Q: The target is peptidyl-prolyl cis-trans isomerase from Capnocytophaga canimorsus: MNTYVDSEHGFKYHYIRQNPEATYTAKFGDIVTYTYGITNLEGKTIYEITPTPLVYYVDKEELFYGLRTALKILKENETARFFFPSEIAFGYHGDKNKIGSNQPIIVEVTVLKIEKEEKSTSENQQ

The starting nanobody, numbered sequentially along its chain, is: QVQLQESGGGLVQAGGSLRLSCVASGRTLSKYQSVWFRQAPGKERKFVAAIRRRATIYAESVKGRFTISRDNAKNTVHLQMNSLKPEDTAVYYCHSYDPGPFEQYWGKGTQVTVSS

Predicted starting complex, target first:
């Protein structure tokens, strides 16, 4: 039985796999390793689950708002299915490929690893 | 049209090293994630290592032994394989992935055989 969570960001999600031993969620500048796939609301595949882990530098790279937010909600080794209305996804313009104008989507996301950003050593050359 | 060509495979004794290369045409690898996969006989293709921008990802079985890198001037990705073990024996595939249009590009593979 899936338990849906109402986010504060205008979408719902439910966990497929939770990791109760984890407590950390990604922060600005952290490096998240993840996979995802996208279906429409009827469950038809738009994009298959990625065949390889992907890397996201949190808030240092662009992703559509829903995915960007999902990667800061999930803890390491968690999987969830997110129901994004179009304004949380690709909005009026779509993604200029398989996701059209104002199309809501379902995104299944797995976070495999979260690496905290290490601070640079001093750049003082003099 | 995207093409990926692997090289550098061969036969090596356990404990030895090999350096694999994957040269790409039709795509600038620095703008995408580049990946090495391997497939042992009778087994599923398994993730080995990936590089995106400056970040690298390794399968646990190869951490500390394998290093992925990219030479942007030659549009080439490398896999330095050290401390090789017989269980590393596989065909190694270069892979380039585009999450937008969900396009996958694979090389034809290069055989790595590690003898005990």

A: All structures and binding changes here are computed predictions, not experimental observations.

Q: Is the binder mutant with Arg53 to Leu and Gln104 to Glu a predicted gain, loss or neutral for binding?

A: A loss. CDR2 gives up a positive charge and CDR3 acquires a negative one, but neither design can be placed reliably on the target, so contacts offer no explanation. The start remains the reference, the best design so far.

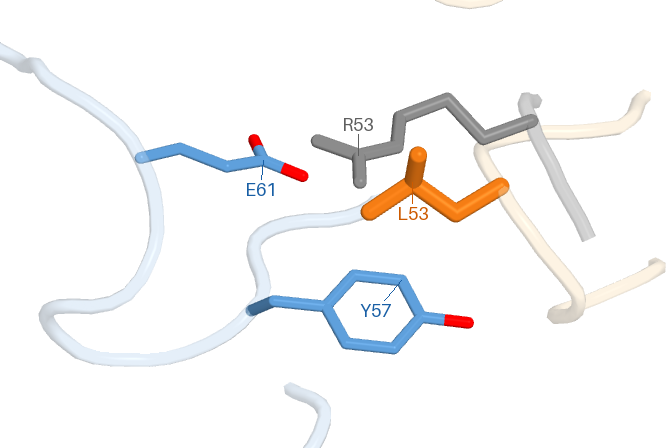
Arg53 to Leu, with the old side chain gray, the new one orange, and target Tyr57 and Glu61 blue. In every panel, a dashed line is a polar contact in that particular model; the text follows the consensus of the predictions, so the two can differ.

Q: Before I order Arg53 to His alone, is it expected to hurt binding?

A: No, it's essentially neutral. The smaller, mostly uncharged ring seems tolerated, though the binding geometry remains uncertain. The reference stays.

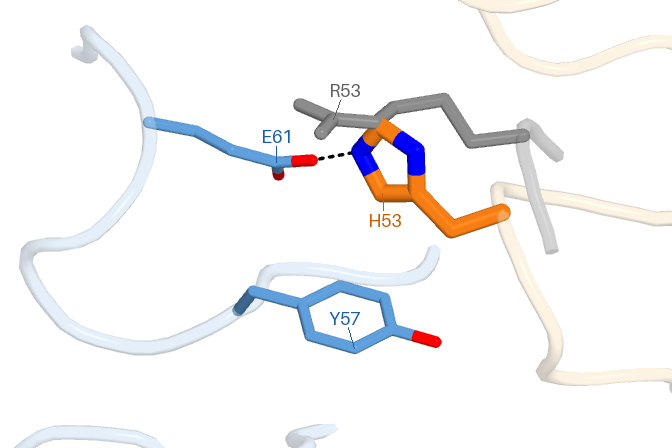
Arg53 to His, with target Tyr57 and Glu61.

Q: Suppose Arg53 to His came with Ile57 to Ser. Would the prediction be a poorer binder?

A: Yes, a poorer one. Since His53 alone is neutral, suspicion falls on trading the hydrophobic CDR2 isoleucine for a small polar serine. There are no dependable contacts to confirm why.

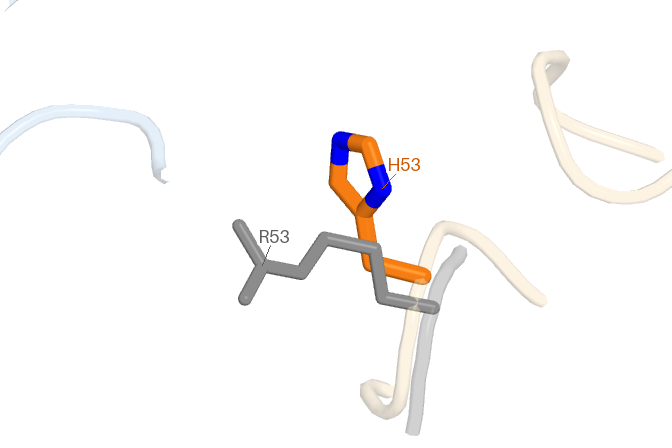
Arg53 to His, with the old binder overlaid on the new pose and no target residue close enough to draw.

Q: How would you label Arg52 to Asp: gain, loss or neutral?

A: A predicted loss. This CDR2 side chain shortens and reverses its charge. Either could matter, but its partners are unresolved.

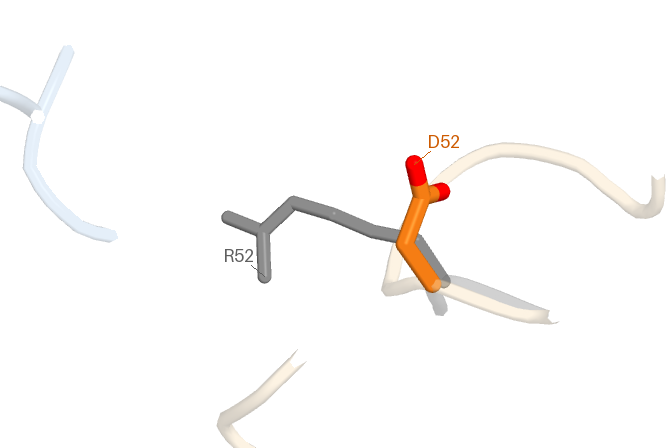
Arg52 to Asp, overlaid on the new pose, with no target residue in drawing range.

Q: Would ordering Val35 to Gln with Pro99 to Phe cost me any binding?

A: No, the mutant is modelled as about equal, so the reference stands. CDR1 gains an amide and CDR3 an aromatic ring, without settling where the nanobody sits.

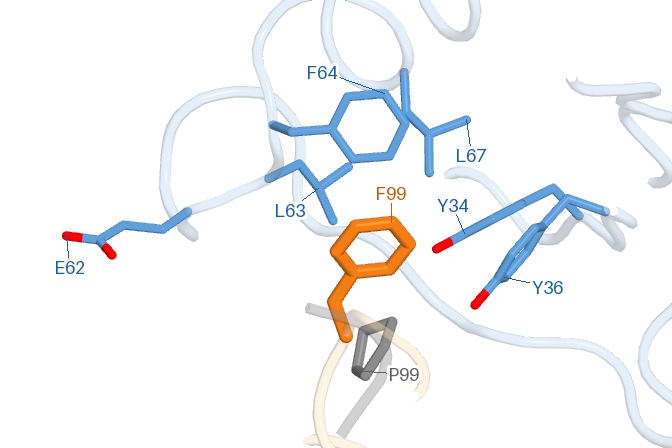
Pro99 to Phe, overlaid on the new pose, with target Tyr34, Tyr36, Leu63 and Phe64.

Q: With Ile57 to Ala and Gln104 to Asn, would this be a poorer binder?

A: Yes, it is predicted to be. Both side chains shrink. This echoes the earlier loss with a small residue at binder position 57, but the edits aren't separated and the placement is unreliable.

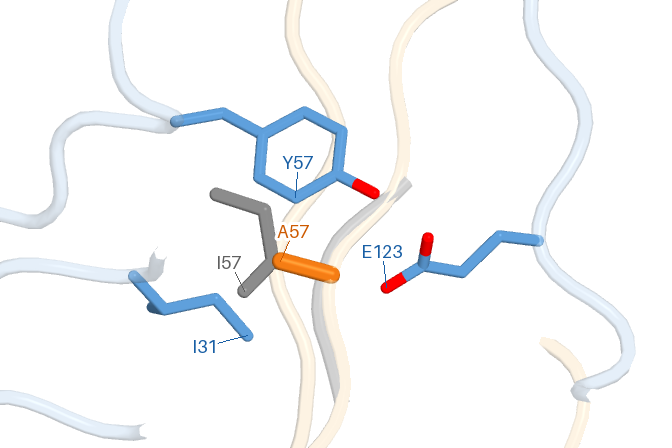
Ile57 to Ala, overlaid on the new pose, with target Ile31, Tyr57 and Glu123.

Q: Gain, loss or neutral for Gln33 to Glu with Arg54 to Ala?

A: A computed loss. The edits, in CDR1 and CDR2 respectively, both make the binder more negative. No trustworthy contacts show which matters.

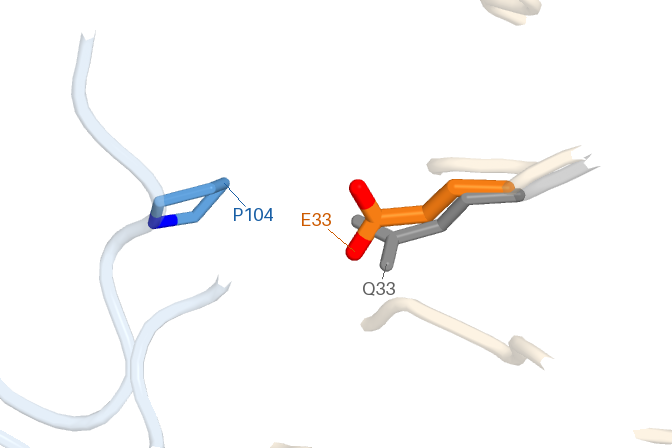
Gln33 to Glu, overlaid on the new pose, with target Pro104.

Q: Before Tyr97 to Phe and Pro101 to Asn go on the order sheet, do they hurt binding?

A: No, they are predicted to help, and this mutant becomes the reference. A credible pose emerges: in CDR3, Phe97 rests against target Leu54, while Asn101 grazes target Asp95. Removing a hydroxyl may suit the nonpolar leucine, and removing proline may let the loop rearrange, but neither edit can take the credit alone.

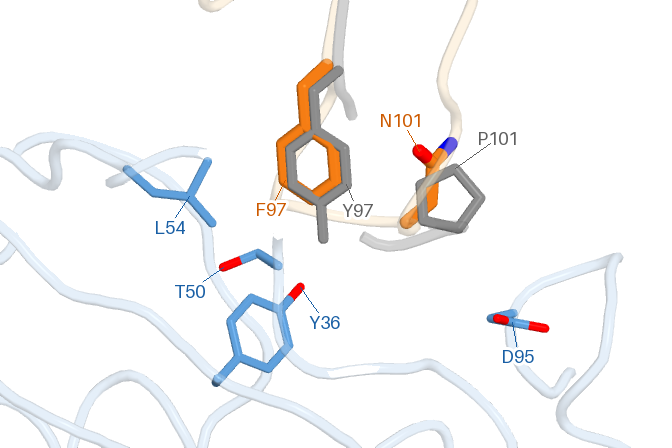
Tyr97 to Phe and Pro101 to Asn, overlaid on the new pose, with target Tyr36, Thr50, Leu54 and Asp95.

Q: Suppose this reference carried Arg52 to Met. Would it bind more poorly?

A: Yes, far more poorly in the prediction. Arg52 lies against target Val55 and forms a salt bridge with target Glu61. With methionine, the pose becomes uncertain. That suggests hydrophobic bulk alone is insufficient here, and that the glutamate needs a polar partner.

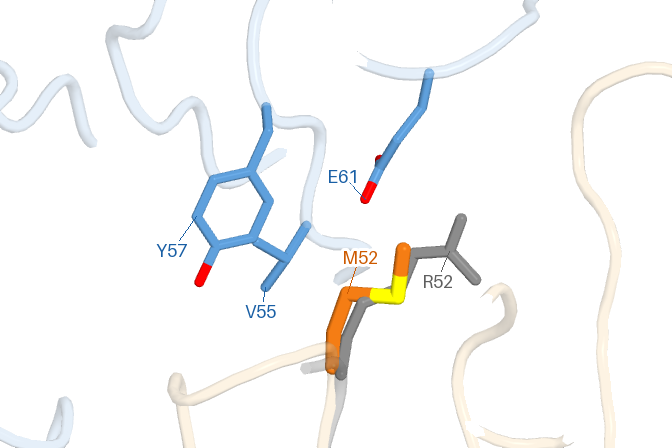
Arg52 to Met, with target Val55, Tyr57 and Glu61.

Q: What label goes on Arg53 to Val with Phe102 to Ile?

A: A large predicted loss. In the reference, Arg53 leans on target Tyr57 and pairs with Glu61, while CDR3's Phe102 nestles among target Tyr36, Ile38, Tyr47, Phe64 and Phe90. The mutant has no reliable placement. Its shorter, branched side chains may fit either site badly.

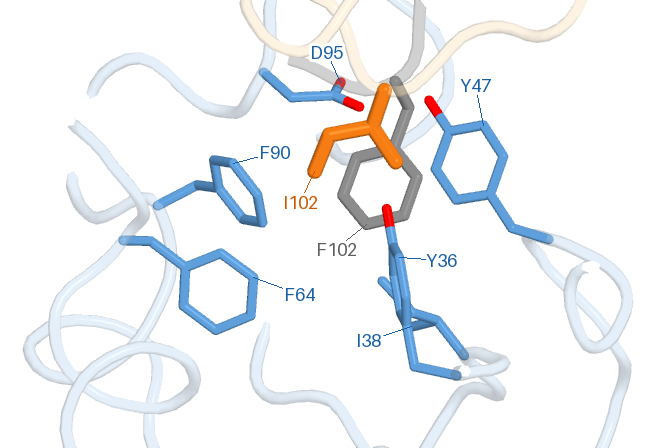
Phe102 to Ile, with target Tyr36, Ile38, Tyr47, Phe64 and Phe90.

Q: If I order Asn101 to Glu, does binding suffer?

A: Yes, predicted binding suffers. Asn101 only brushes target Asp95, and with glutamate the pose is no longer well defined. Repulsion between the two carboxylates is a plausible cause.

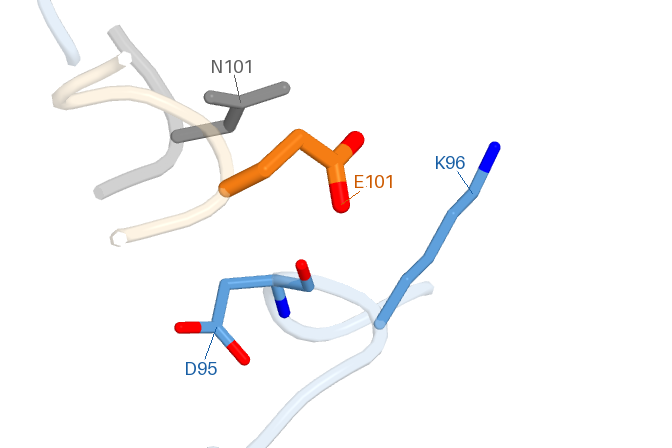
Asn101 to Glu, with target Asp95 and Lys96.

Q: Suppose Arg52 to His and Phe102 to Gln were present. Would the binder be poorer?

A: No, it is predicted to be far better, and becomes the reference. His52 keeps the contact with target Val55, adds packing against Tyr57 and Glu61, and replaces the salt bridge with a hydrogen bond to Glu61. Gln102 gives up target Ile38, Phe64 and Phe90, but stays against Tyr36 and Tyr47 and hydrogen-bonds to Tyr36 and Asp95. Its amide may satisfy polar groups that phenylalanine cannot, though neither edit is tested alone.

Elsewhere, binder Phe97 reaches target Tyr36, and binder Asn101 and Glu103 gain hydrogen bonds to target Asn97. Binder Phe47 loses its contact with target Thr52.

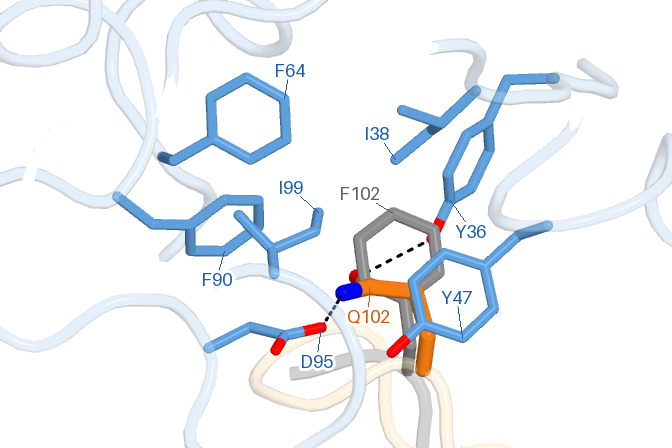
Phe102 to Gln, with target Tyr36, Ile38, Tyr47, Phe64, Phe90 and Asp95.

Q: Is Asn101 to Gly with Glu103 to Asn a gain, a loss or neutral?

A: A large computed loss. Binder position 101 loses its backbone hydrogen bond to target Asn97 and merely skims Tyr36, whereas Asn103 keeps a bond to Asn97. Despite some new contacts elsewhere, binder Phe97 and Gln102 stop packing against target Tyr36, and Pro99 leaves target Leu63. Glycine may loosen CDR3, but the other edit could also contribute.

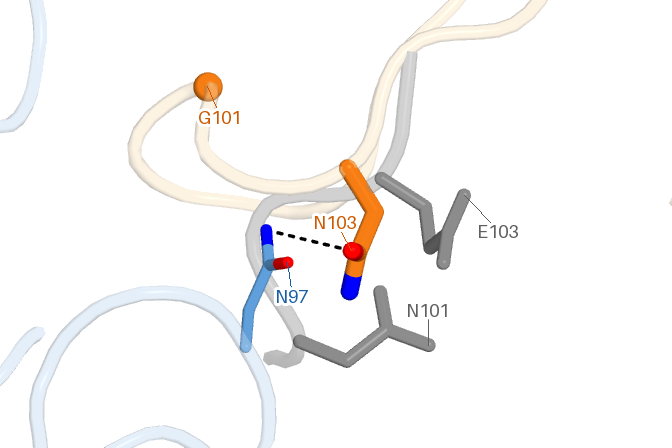
Asn101 to Gly and Glu103 to Asn, overlaid on the new pose, with target Asn97.

Q: Before I order Ile57 to Leu, does it hurt binding?

A: No, it's predicted to be essentially neutral, so isoleucine stays. Ile57 touches target Pro53 and Val55, while leucine keeps only Val55. A similarly sized hydrophobic side chain apparently suffices.

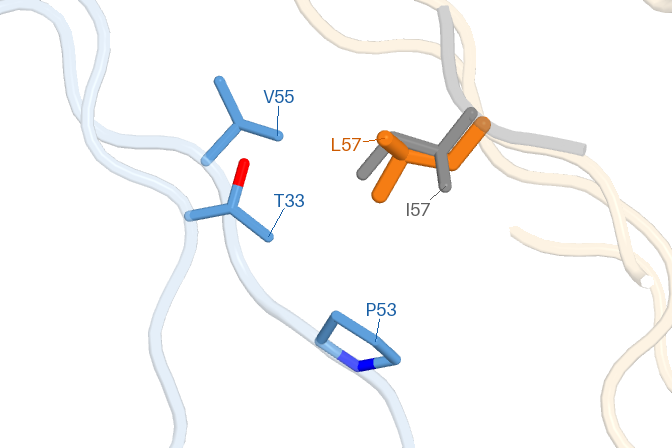
Ile57 to Leu, with target Thr33, Pro53 and Val55.

Q: Would Gln33 to Phe make a poorer binder?

A: Yes, a far poorer one, as modelled. Gln33 hydrogen-bonds to the target backbone at Pro53 and Val55 and lies against Leu54. The mutant has no convincing pose, probably because the bulky ring cannot replace an amide that both donates and accepts hydrogen bonds.

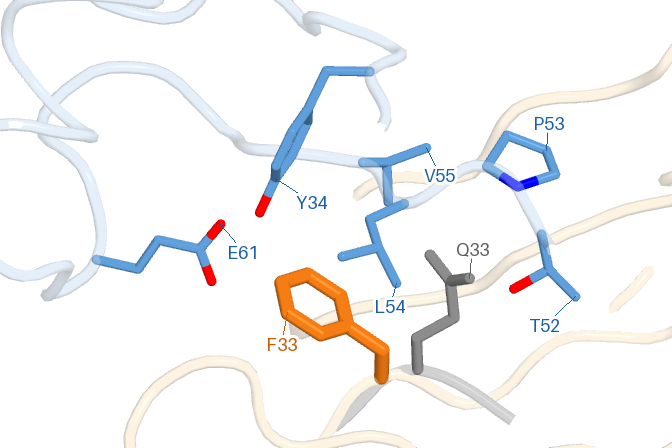
Gln33 to Phe, with target Thr52, Pro53, Leu54 and Val55.

Q: And Val35 to Ser: gain, loss or neutral?

A: A predicted gain, and the edit is kept. Val35 presses against target Thr52, which serine scarcely reaches. The smaller residue may make room for its neighbours: binder Gln33 now hydrogen-bonds to Thr52, binder Phe47 packs against it again, and binder Ala55 meets target Val55. The gain comes despite binder Arg53 losing its salt bridge to target Glu61.

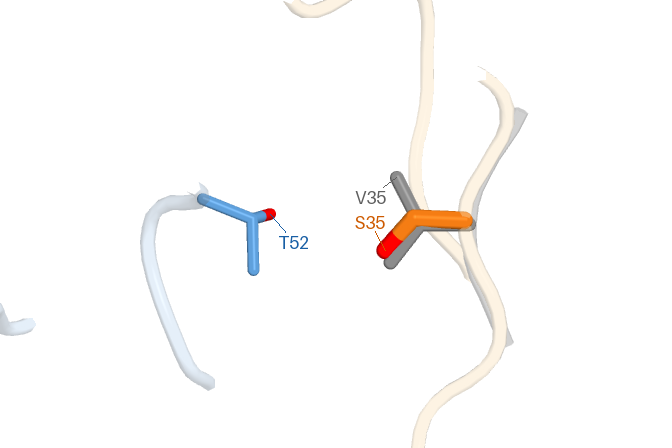
Val35 to Ser, with target Thr52.

Q: Which design is best overall?

A: This reference, predicted to bind far better than the start, with a confidently modelled interface. It carries Val35 to Ser, Arg52 to His, Tyr97 to Phe, Pro101 to Asn and Phe102 to Gln: QVQLQESGGGLVQAGGSLRLSCVASGRTLSKYQSSWFRQAPGKERKFVAAIHRRATIYAESVKGRFTISRDNAKNTVHLQMNSLKPEDTAVYYCHSFDPGNQEQYWGKGTQVTVSS

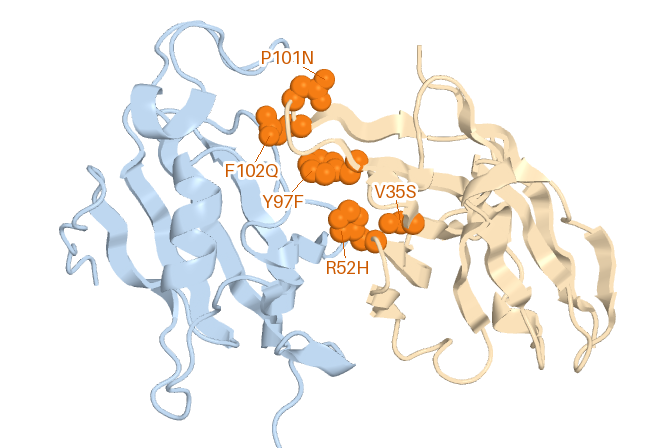
The final complex, with the target pale blue, the binder pale orange and side chains that differ from the start as orange spheres.

Q: What does this target want from a binder?

A: The predictions favor hydrogen bonds surrounded by nonpolar packing. Along target residues 50 to 55, that means binder Gln33 to bond with the backbone, a small serine at 35, an aliphatic residue at 57, and the rings of Phe37, Phe47 and Phe97. Binder position 52 appears to need a hydrogen-bond donor for target Glu61, with histidine in the best design, while the neighbouring CDR2 residues hold target Tyr57.

In CDR3, they favor Gln102 facing target Tyr36 and Asp95, with Asn101 and Glu103 bonding to target Asn97 and Pro99 against target Leu63. Several of these preferences rest on paired edits.

They argue against phenylalanine at binder position 33, aspartate or methionine at 52 and glutamate at 101, and, less certainly, against glycine at 101 or a small residue at 57.